Nanobody variants against prophage Lp2 protein 24

The target is prophage Lp2 protein 24 from Peptoniphilus, possibly a single domain of it: MIHKIVIKNRLPGMNEVINKNRVNKFAGARLKKETTEMIAWNIKAQMNGKIKNQIDITFKWHCKDKRRDKDNIMSAQKFIFDGLQMAGIIKNDGWNEVRNISHEFLMSGTEMVEIYMQEV

The starting nanobody (the binder), numbered sequentially along its chain: QVQLQESGGGLVQAGGSLRLSCAASGRTSSIRVMGWFRQAPGKEREFVAAILLSYGVTYDADSVKGRFAISRDNAKNTVYLQMNSLKPEDTAVYYCAADRSSRPTDRPEDYDYWGQGTQVTVSS

Predicted starting complex, target first:
Amino acid sequence: MIHKIVIKNRLPGMNEVINKNRVNKFAGARLKKETTEMIAWNIKAQMNGKIKNQIDITFKWHCKDKRRDKDNIMSAQKFIFDGLQMAGIIKNDGWNEVRNISHEFLMSGTEMVEIYMQEV
Amino acid sequence: QVQLQESGGGLVQAGGSLRLSCAASGRTSSIRVMGWFRQAPGKEREFVAAILLSYGVTYDADSVKGRFAISRDNAKNTVYLQMNSLKPEDTAVYYCAADRSSRPTDRPEDYDYWGQGTQVTVSS
């Protein structure tokens, strides 16, 4: 079975978290928390129930520009995994729950991410 | 301590629309989530919709999906429930609720504060 979630927000990467911490030592933690919460709500709005089988997950990152390196963009996967857990979709993100992770990037004039989860 | 006041209930014909409002007062800065529940006579309190106040992201029960929409006005500490295409089975007392936790939840026991309720009656 395949599941699709769309998050129509520009997600911060780890560089943004690090930069927030340099300005204010609590700001990075707050950004991580609020980002995870927003993602969990988006997931809950689009999915019901749990995925109990192992998954392959593909992130399709839509970018407005090339200002951020791909490794920074894809680092936001951390918040998506945390959001999946907070929304109750997956138990955790270990070896038993997640098999393969793939990232795709495209210039589409918008900032969003499509998340595809294929049950193995 | 937070007080919630619902308004906008009433009698409406099937197929009609109503807009409910819920104004929060008191220590509203502690509230992360607001939502709507409903209770028909002889039934348990049922989740309708909720909104994360910070981002405005919403989620709603399958029974009202596509017909009801929750929204917010953070400047007024108010949330709304726009109810369209109303059916007799939507007849209930509608309760506003607020939660200090930001987790998405549809369980009544997870919400910290409750309004008094407003009656919505949908006639056939």

All structures and outcomes here are computed, so experiments could show different effects on binding.

Variant 1. I51W/L52K/Y55I, in CDR2, is predicted to be very harmful relative to the parent sequence, which at this point is the starting nanobody. In the parent, binder Leu52 rests against target Glu37 and Trp41, Tyr55 lies on target Glu34 and Met38, and Ile51 only grazes Trp41. The model cannot place the variant with confidence, so its contacts are unknown. A charged lysine may be a poor substitute for leucine beside the tryptophan ring, but no mutation can be singled out. The parent is kept.

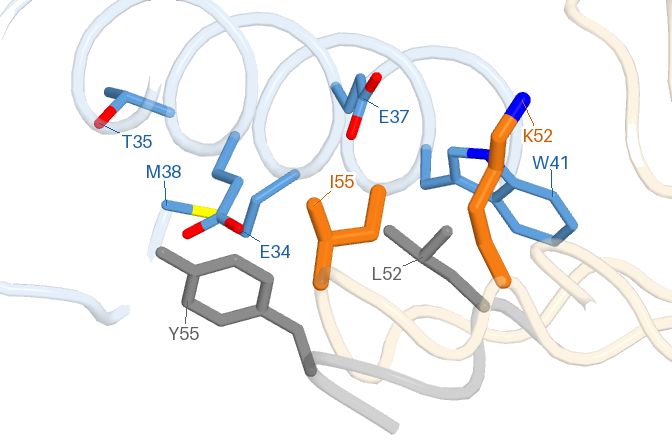
Y55I and L52K overlaid on the parent's pose near target Glu34, Glu37, Met38 and Trp41, with old side chains gray, new ones orange and target residues blue. Only one of the repeated predictions is pictured each time, with dashes for its possible hydrogen bonds; some don't hold up in repeat predictions, and the text doesn't count them.

Variant 2. With S102A, in CDR3, predicted binding is stronger. Binder Ser102 hydrogen-bonds to target Glu37. Alanine gives up that bond but still sits against Glu37 and keeps the backbone hydrogen bond to target Trp41. Meanwhile, binder Arg32 in CDR1 gains a salt bridge with Glu37. Removing the hydroxyl may free the carboxylate for this charged partner. The variant becomes the parent sequence.

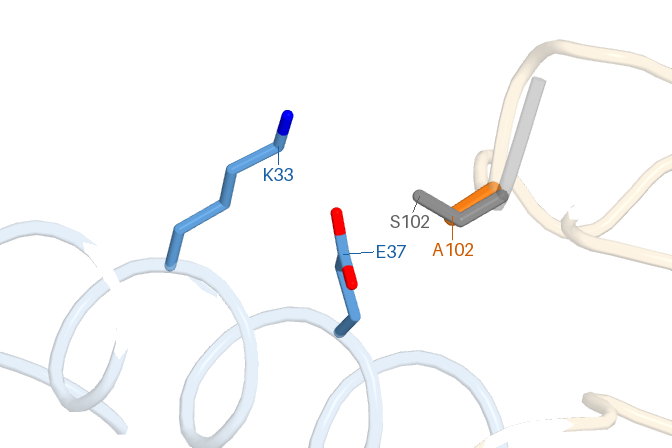
S102A with target Lys33 and Glu37.

Variant 3. R32N/L52I is far less likely to bind, by the model. Parent Arg32 lies near the like-charged target Lys33 but pairs with Glu37, while Leu52 touches Glu37 and Trp41. No reliable pose emerges for the variant. Asparagine cannot form the salt bridge, and isoleucine branches closer to the backbone than leucine, so either change could be responsible. Neither is retained.

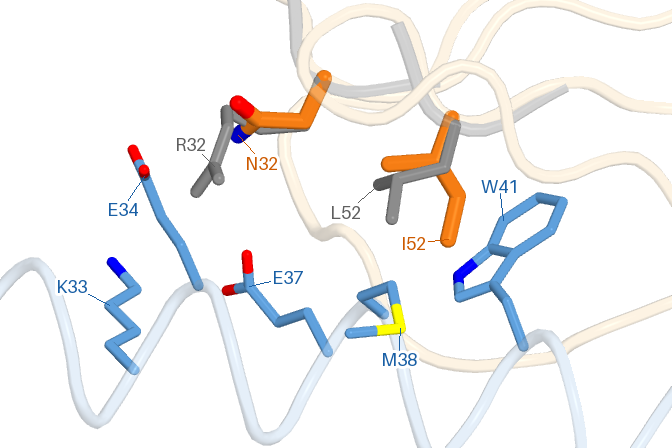
L52I and R32N superimposed on the parent's pose, with target Lys33, Glu37 and Trp41.

Variant 4. I51M/T58S is superior by the score. Both CDR2 positions are peripheral before and after mutation: binder residue 51 brushes target Trp41, and residue 58 brushes Trp41 and Ala45. The contacts do not explain the gain, and it cannot be assigned to either mutation. Both enter the parent sequence.

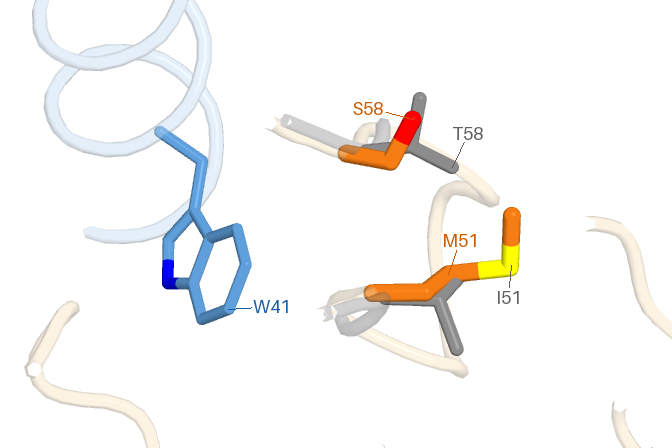
T58S and I51M beside target Trp41.

Variant 5. Predicted binding is much weaker with A50Y/M51L/L52W. In the parent, binder Ala50 and Leu52 both lie against target Trp41, with Met51 at the margin. The variant's placement is too uncertain to show contacts. Two large aromatic side chains may crowd the space that the target's tryptophan occupies. The parent stands.

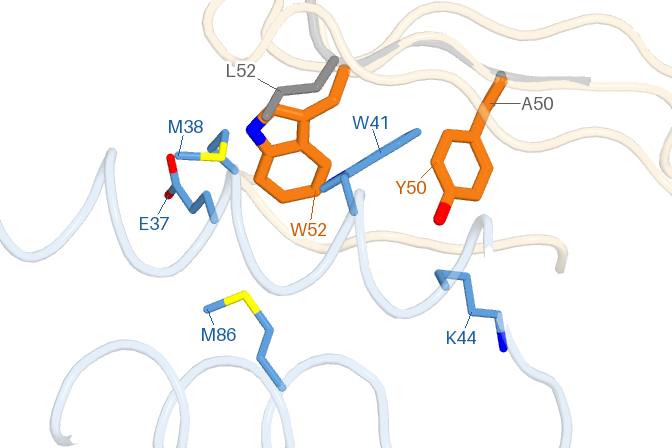
L52W and A50Y laid onto the parent's pose, with target Glu37, Met38 and Trp41.

Variant 6. Y55K is predicted to be strongly harmful. The ring of binder Tyr55 covers target Glu34 and Met38, whereas Lys55 makes no lasting contact with the target. Lysine might have been expected to pair with Glu34, but no such bridge holds. This single mutation suggests that the site values a broad, largely nonpolar surface over a complementary charge. Tyr55 is kept.

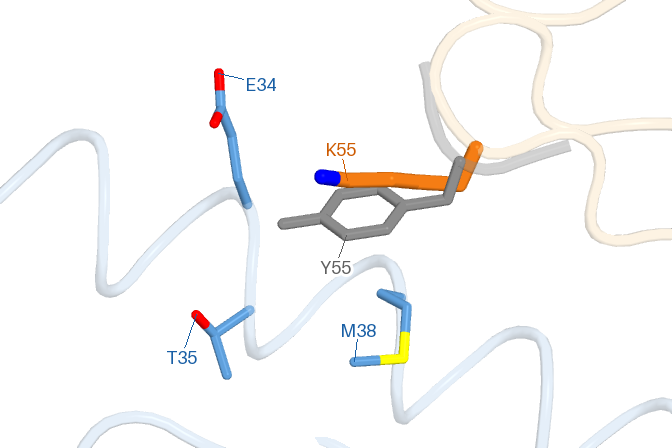
Y55K near target Glu34, Thr35 and Met38.

Variant 7. R32P/M51W/L52F is far inferior by the score. The model finds no convincing arrangement for the complex. Proline removes the charge that binder Arg32 offers to target Glu37 and may also distort CDR1. The two aromatic residues add bulk where Met51 skims target Trp41 and Leu52 meets Glu37 and Trp41. These possible costs cannot be separated, and the parent is unchanged.

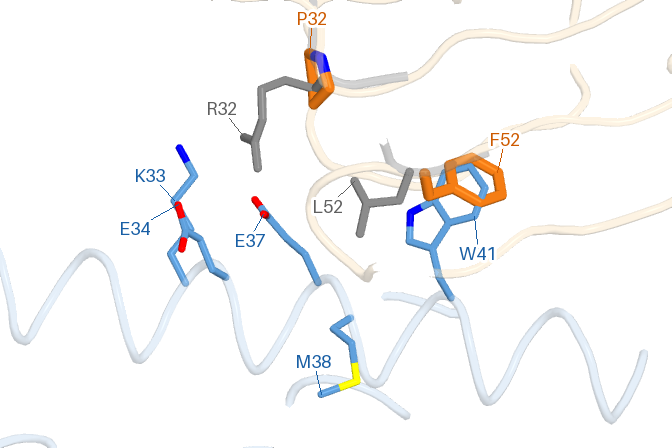
L52F and R32P overlaid on the parent's pose, with target Lys33, Glu37 and Trp41.

Variant 8. L52F/R103E is less likely to bind, by the model. Binder Phe52 keeps leucine's contacts with target Glu37 and Trp41 and also reaches Met38. In CDR3, Glu103 touches target Met86, as Arg103 does. The contacts therefore do not account for the decline, which could stem from the larger ring or the reversed charge. Touching more of the target does not guarantee a better prediction, and both mutations are dropped.

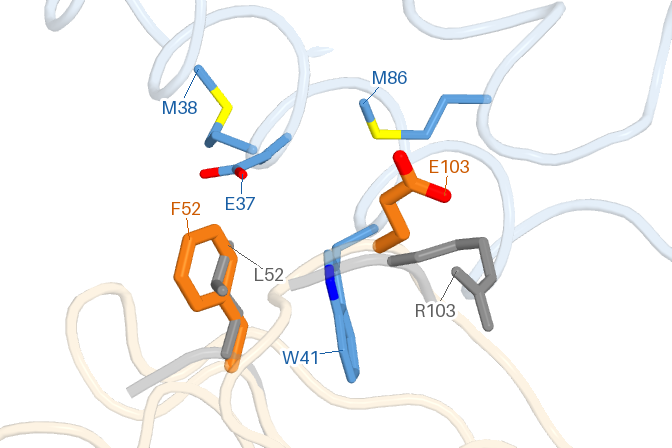
L52F and R103E with target Glu37, Met38, Trp41 and Met86.

Variant 9. V33I, in CDR1, is predicted to be harmless, with no clear benefit. Binder Val33 and Ile33 both lean on target Trp41. The site apparently has room for the extra methylene but gains little from it. The parent retains valine.

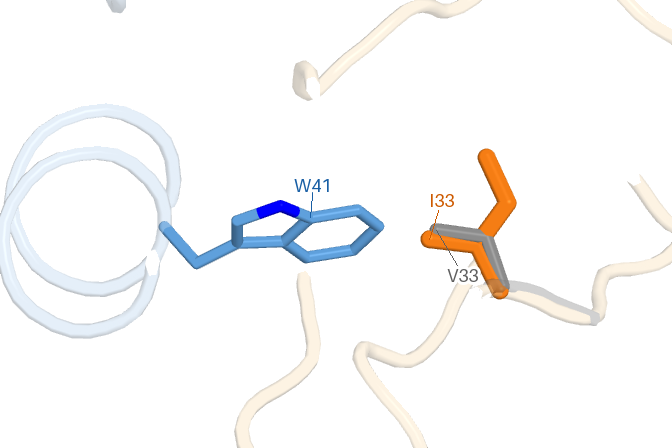
V33I beside target Trp41.

Variant 10. D106E, in CDR3, is predicted to be helpful. Binder Asp106 has no persistent partner on the target, while Glu106 forms a salt bridge with target Lys44. Because the charge is the same, the gain probably comes from reach: the longer side chain brings the carboxylate within range of the lysine. Glu106 joins the parent sequence.

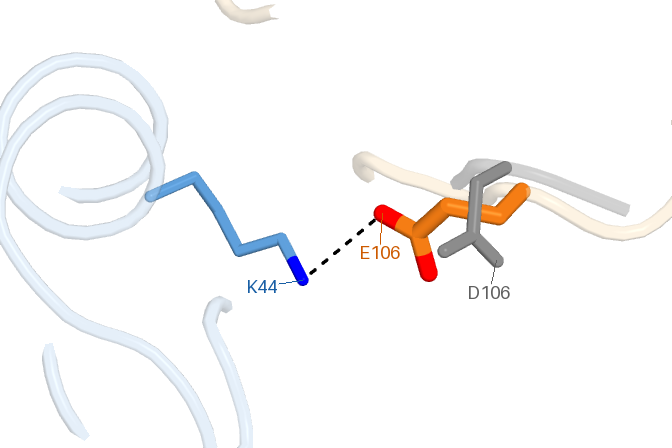
D106E with target Lys44.

Variant 11. For Y55L/A102S/P104Y, predicted binding is far weaker. Binder Leu55 touches target Met38, as Tyr55 does in the current parent, and Ser102 keeps alanine's contacts with Glu37 and Trp41. Pro104 nestles against target Trp41, Lys44 and Met86, but Tyr104 loses Met86. Elsewhere, binder Arg32 leaves the vicinity of target Lys33 and loses its bridge to Glu37, and the bridge from binder Glu106 to Lys44 also disappears. Replacing the compact, rigid proline may shift CDR3, and the return of serine undoes an earlier gain, although each mutation's share is unknown. None is carried forward.

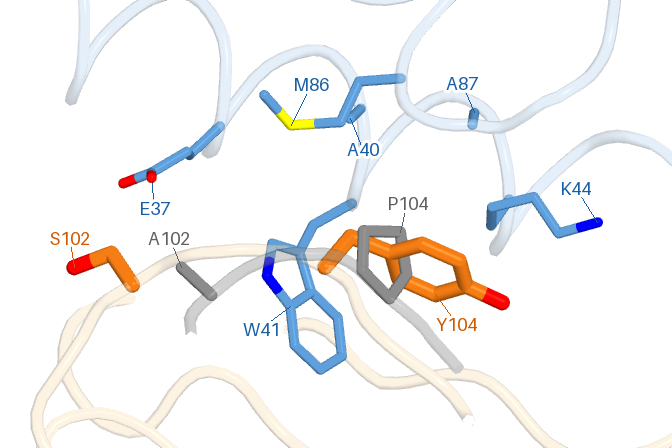
P104Y and A102S with target Glu37, Trp41, Lys44 and Met86.

Variant 12. R32E/V33P/L52I is inferior by the score. Binder Glu32 has no stable contact with the target, so the salt bridge to Glu37 is lost and nothing is gained from nearby Lys33. Pro33 preserves valine's contact with target Trp41, while Ile52 keeps Trp41 but no longer reaches Glu37. Weaker engagement of Glu37 from both positions is a plausible cause. The parent is retained.

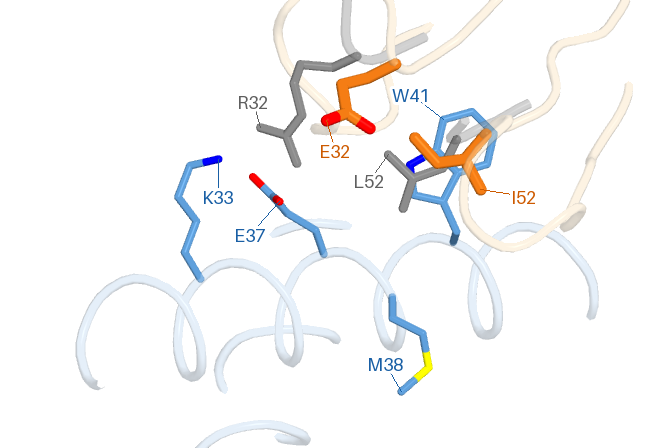
L52I and R32E near target Lys33, Glu37 and Trp41.

Variant 13. By the model, V57L/S58D/P104L is much less likely to bind. In the parent, binder Val57 sits against target Trp41 and Asn42, Ser58 is marginal, and Pro104 meets Trp41, Lys44 and Met86. The variant cannot be positioned reliably. Loss of the proline may again disturb CDR3, but the CDR2 mutations could also contribute. All are discarded.

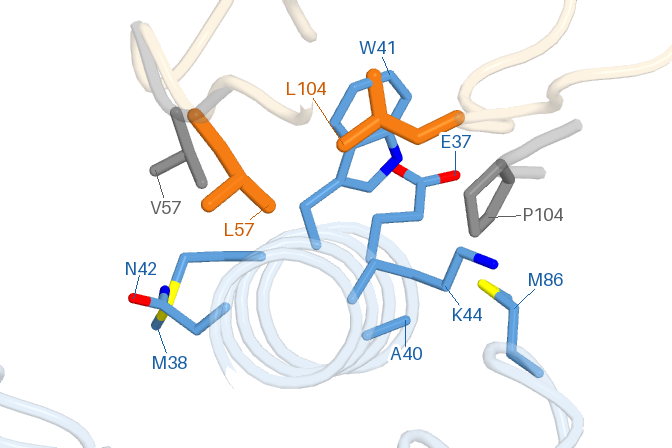
P104L and V57L superimposed on the parent's pose, with target Trp41, Asn42, Lys44 and Met86.

Variant 14. Y55F/V57I/S58D gives stronger predicted binding. Binder Phe55 contacts target Glu34 and Met38, where the current parent's tyrosine contacts only Met38. Ile57 keeps valine's contacts with Trp41 and Asn42 and extends to Met38. Asp58, like serine, only skims Trp41 and Ala45. Fuller nonpolar coverage of the methionine is a likely explanation, though this variant alone cannot apportion credit. It becomes the parent sequence.

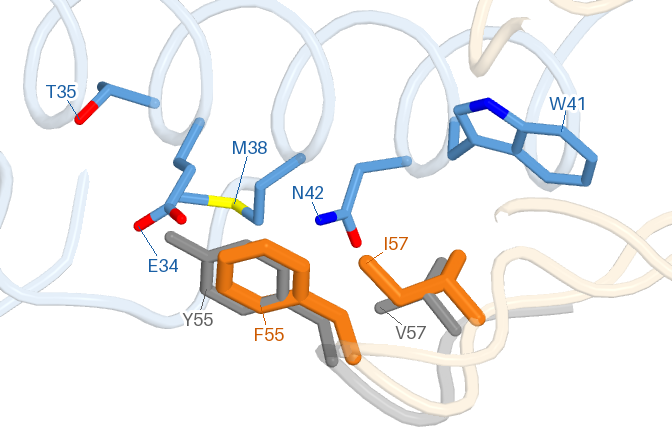
V57I and Y55F with target Glu34, Met38, Trp41 and Asn42.

Variant 15. Predicted binding is essentially unchanged by the reversion D58S. Either binder residue makes only glancing contact with target Trp41 and Ala45. This suggests that the gain in variant 14 comes from Y55F, V57I or both, and that Asp58 is unlikely to explain the loss in variant 13. The parent keeps Asp58.

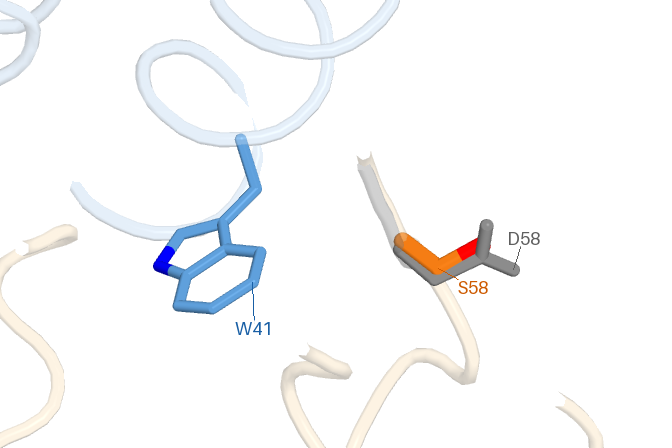
D58S near target Trp41.

The best design overall is variant 14, which differs from the start by I51M/Y55F/V57I/T58D/S102A/D106E. It is far superior to the starting nanobody by the score, and its interface is modelled with confidence.

Final sequence: QVQLQESGGGLVQAGGSLRLSCAASGRTSSIRVMGWFRQAPGKEREFVAAMLLSFGIDYDADSVKGRFAISRDNAKNTVYLQMNSLKPEDTAVYYCAADRSARPTERPEDYDYWGQGTQVTVSS

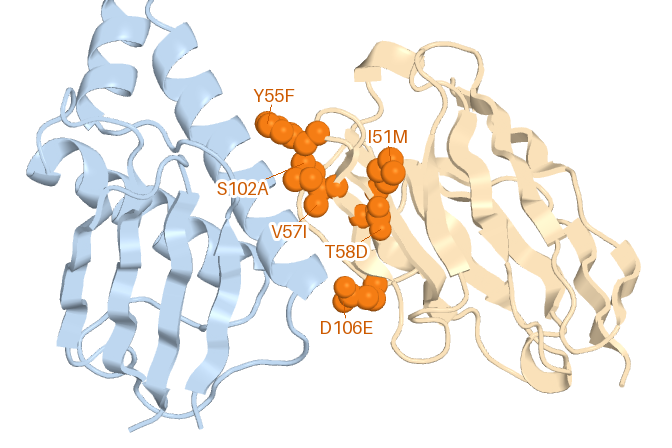
The whole final complex, with the target pale blue, the binder pale orange and side chains that differ from the start as orange spheres.

The predictions favor a binder that surrounds Trp41, on a helical face of the target, with small or medium nonpolar side chains at binder positions 33, 50, 52, 57 and 104, together with Tyr59, which also meets target Lys44 and Ala45. The backbone at binder position 102 hydrogen-bonds to the same tryptophan. Next to it, target Met38 is best covered by an aromatic ring at 55 and isoleucine at 57, while binder Arg103 and Pro104 contact target Met86.

Around this core, the model favors charges with enough reach: binder Arg32 for target Glu37, with alanine rather than serine at 102, and binder Glu106 for target Lys44. Framework Asp62 of the binder adds a hydrogen bond to Asn48 in a target loop, though no variant tests it. Binder position 58 accepts serine or aspartate, and 33 accepts valine or isoleucine.

The clearest thing to avoid is lysine at binder position 55. Every variant that replaces Arg32, Leu52 or Pro104 is also predicted to bind more weakly, as is the one with a bulky residue at 50. Those mutations always come with others, so keeping the original residues is the cautious reading of the predictions.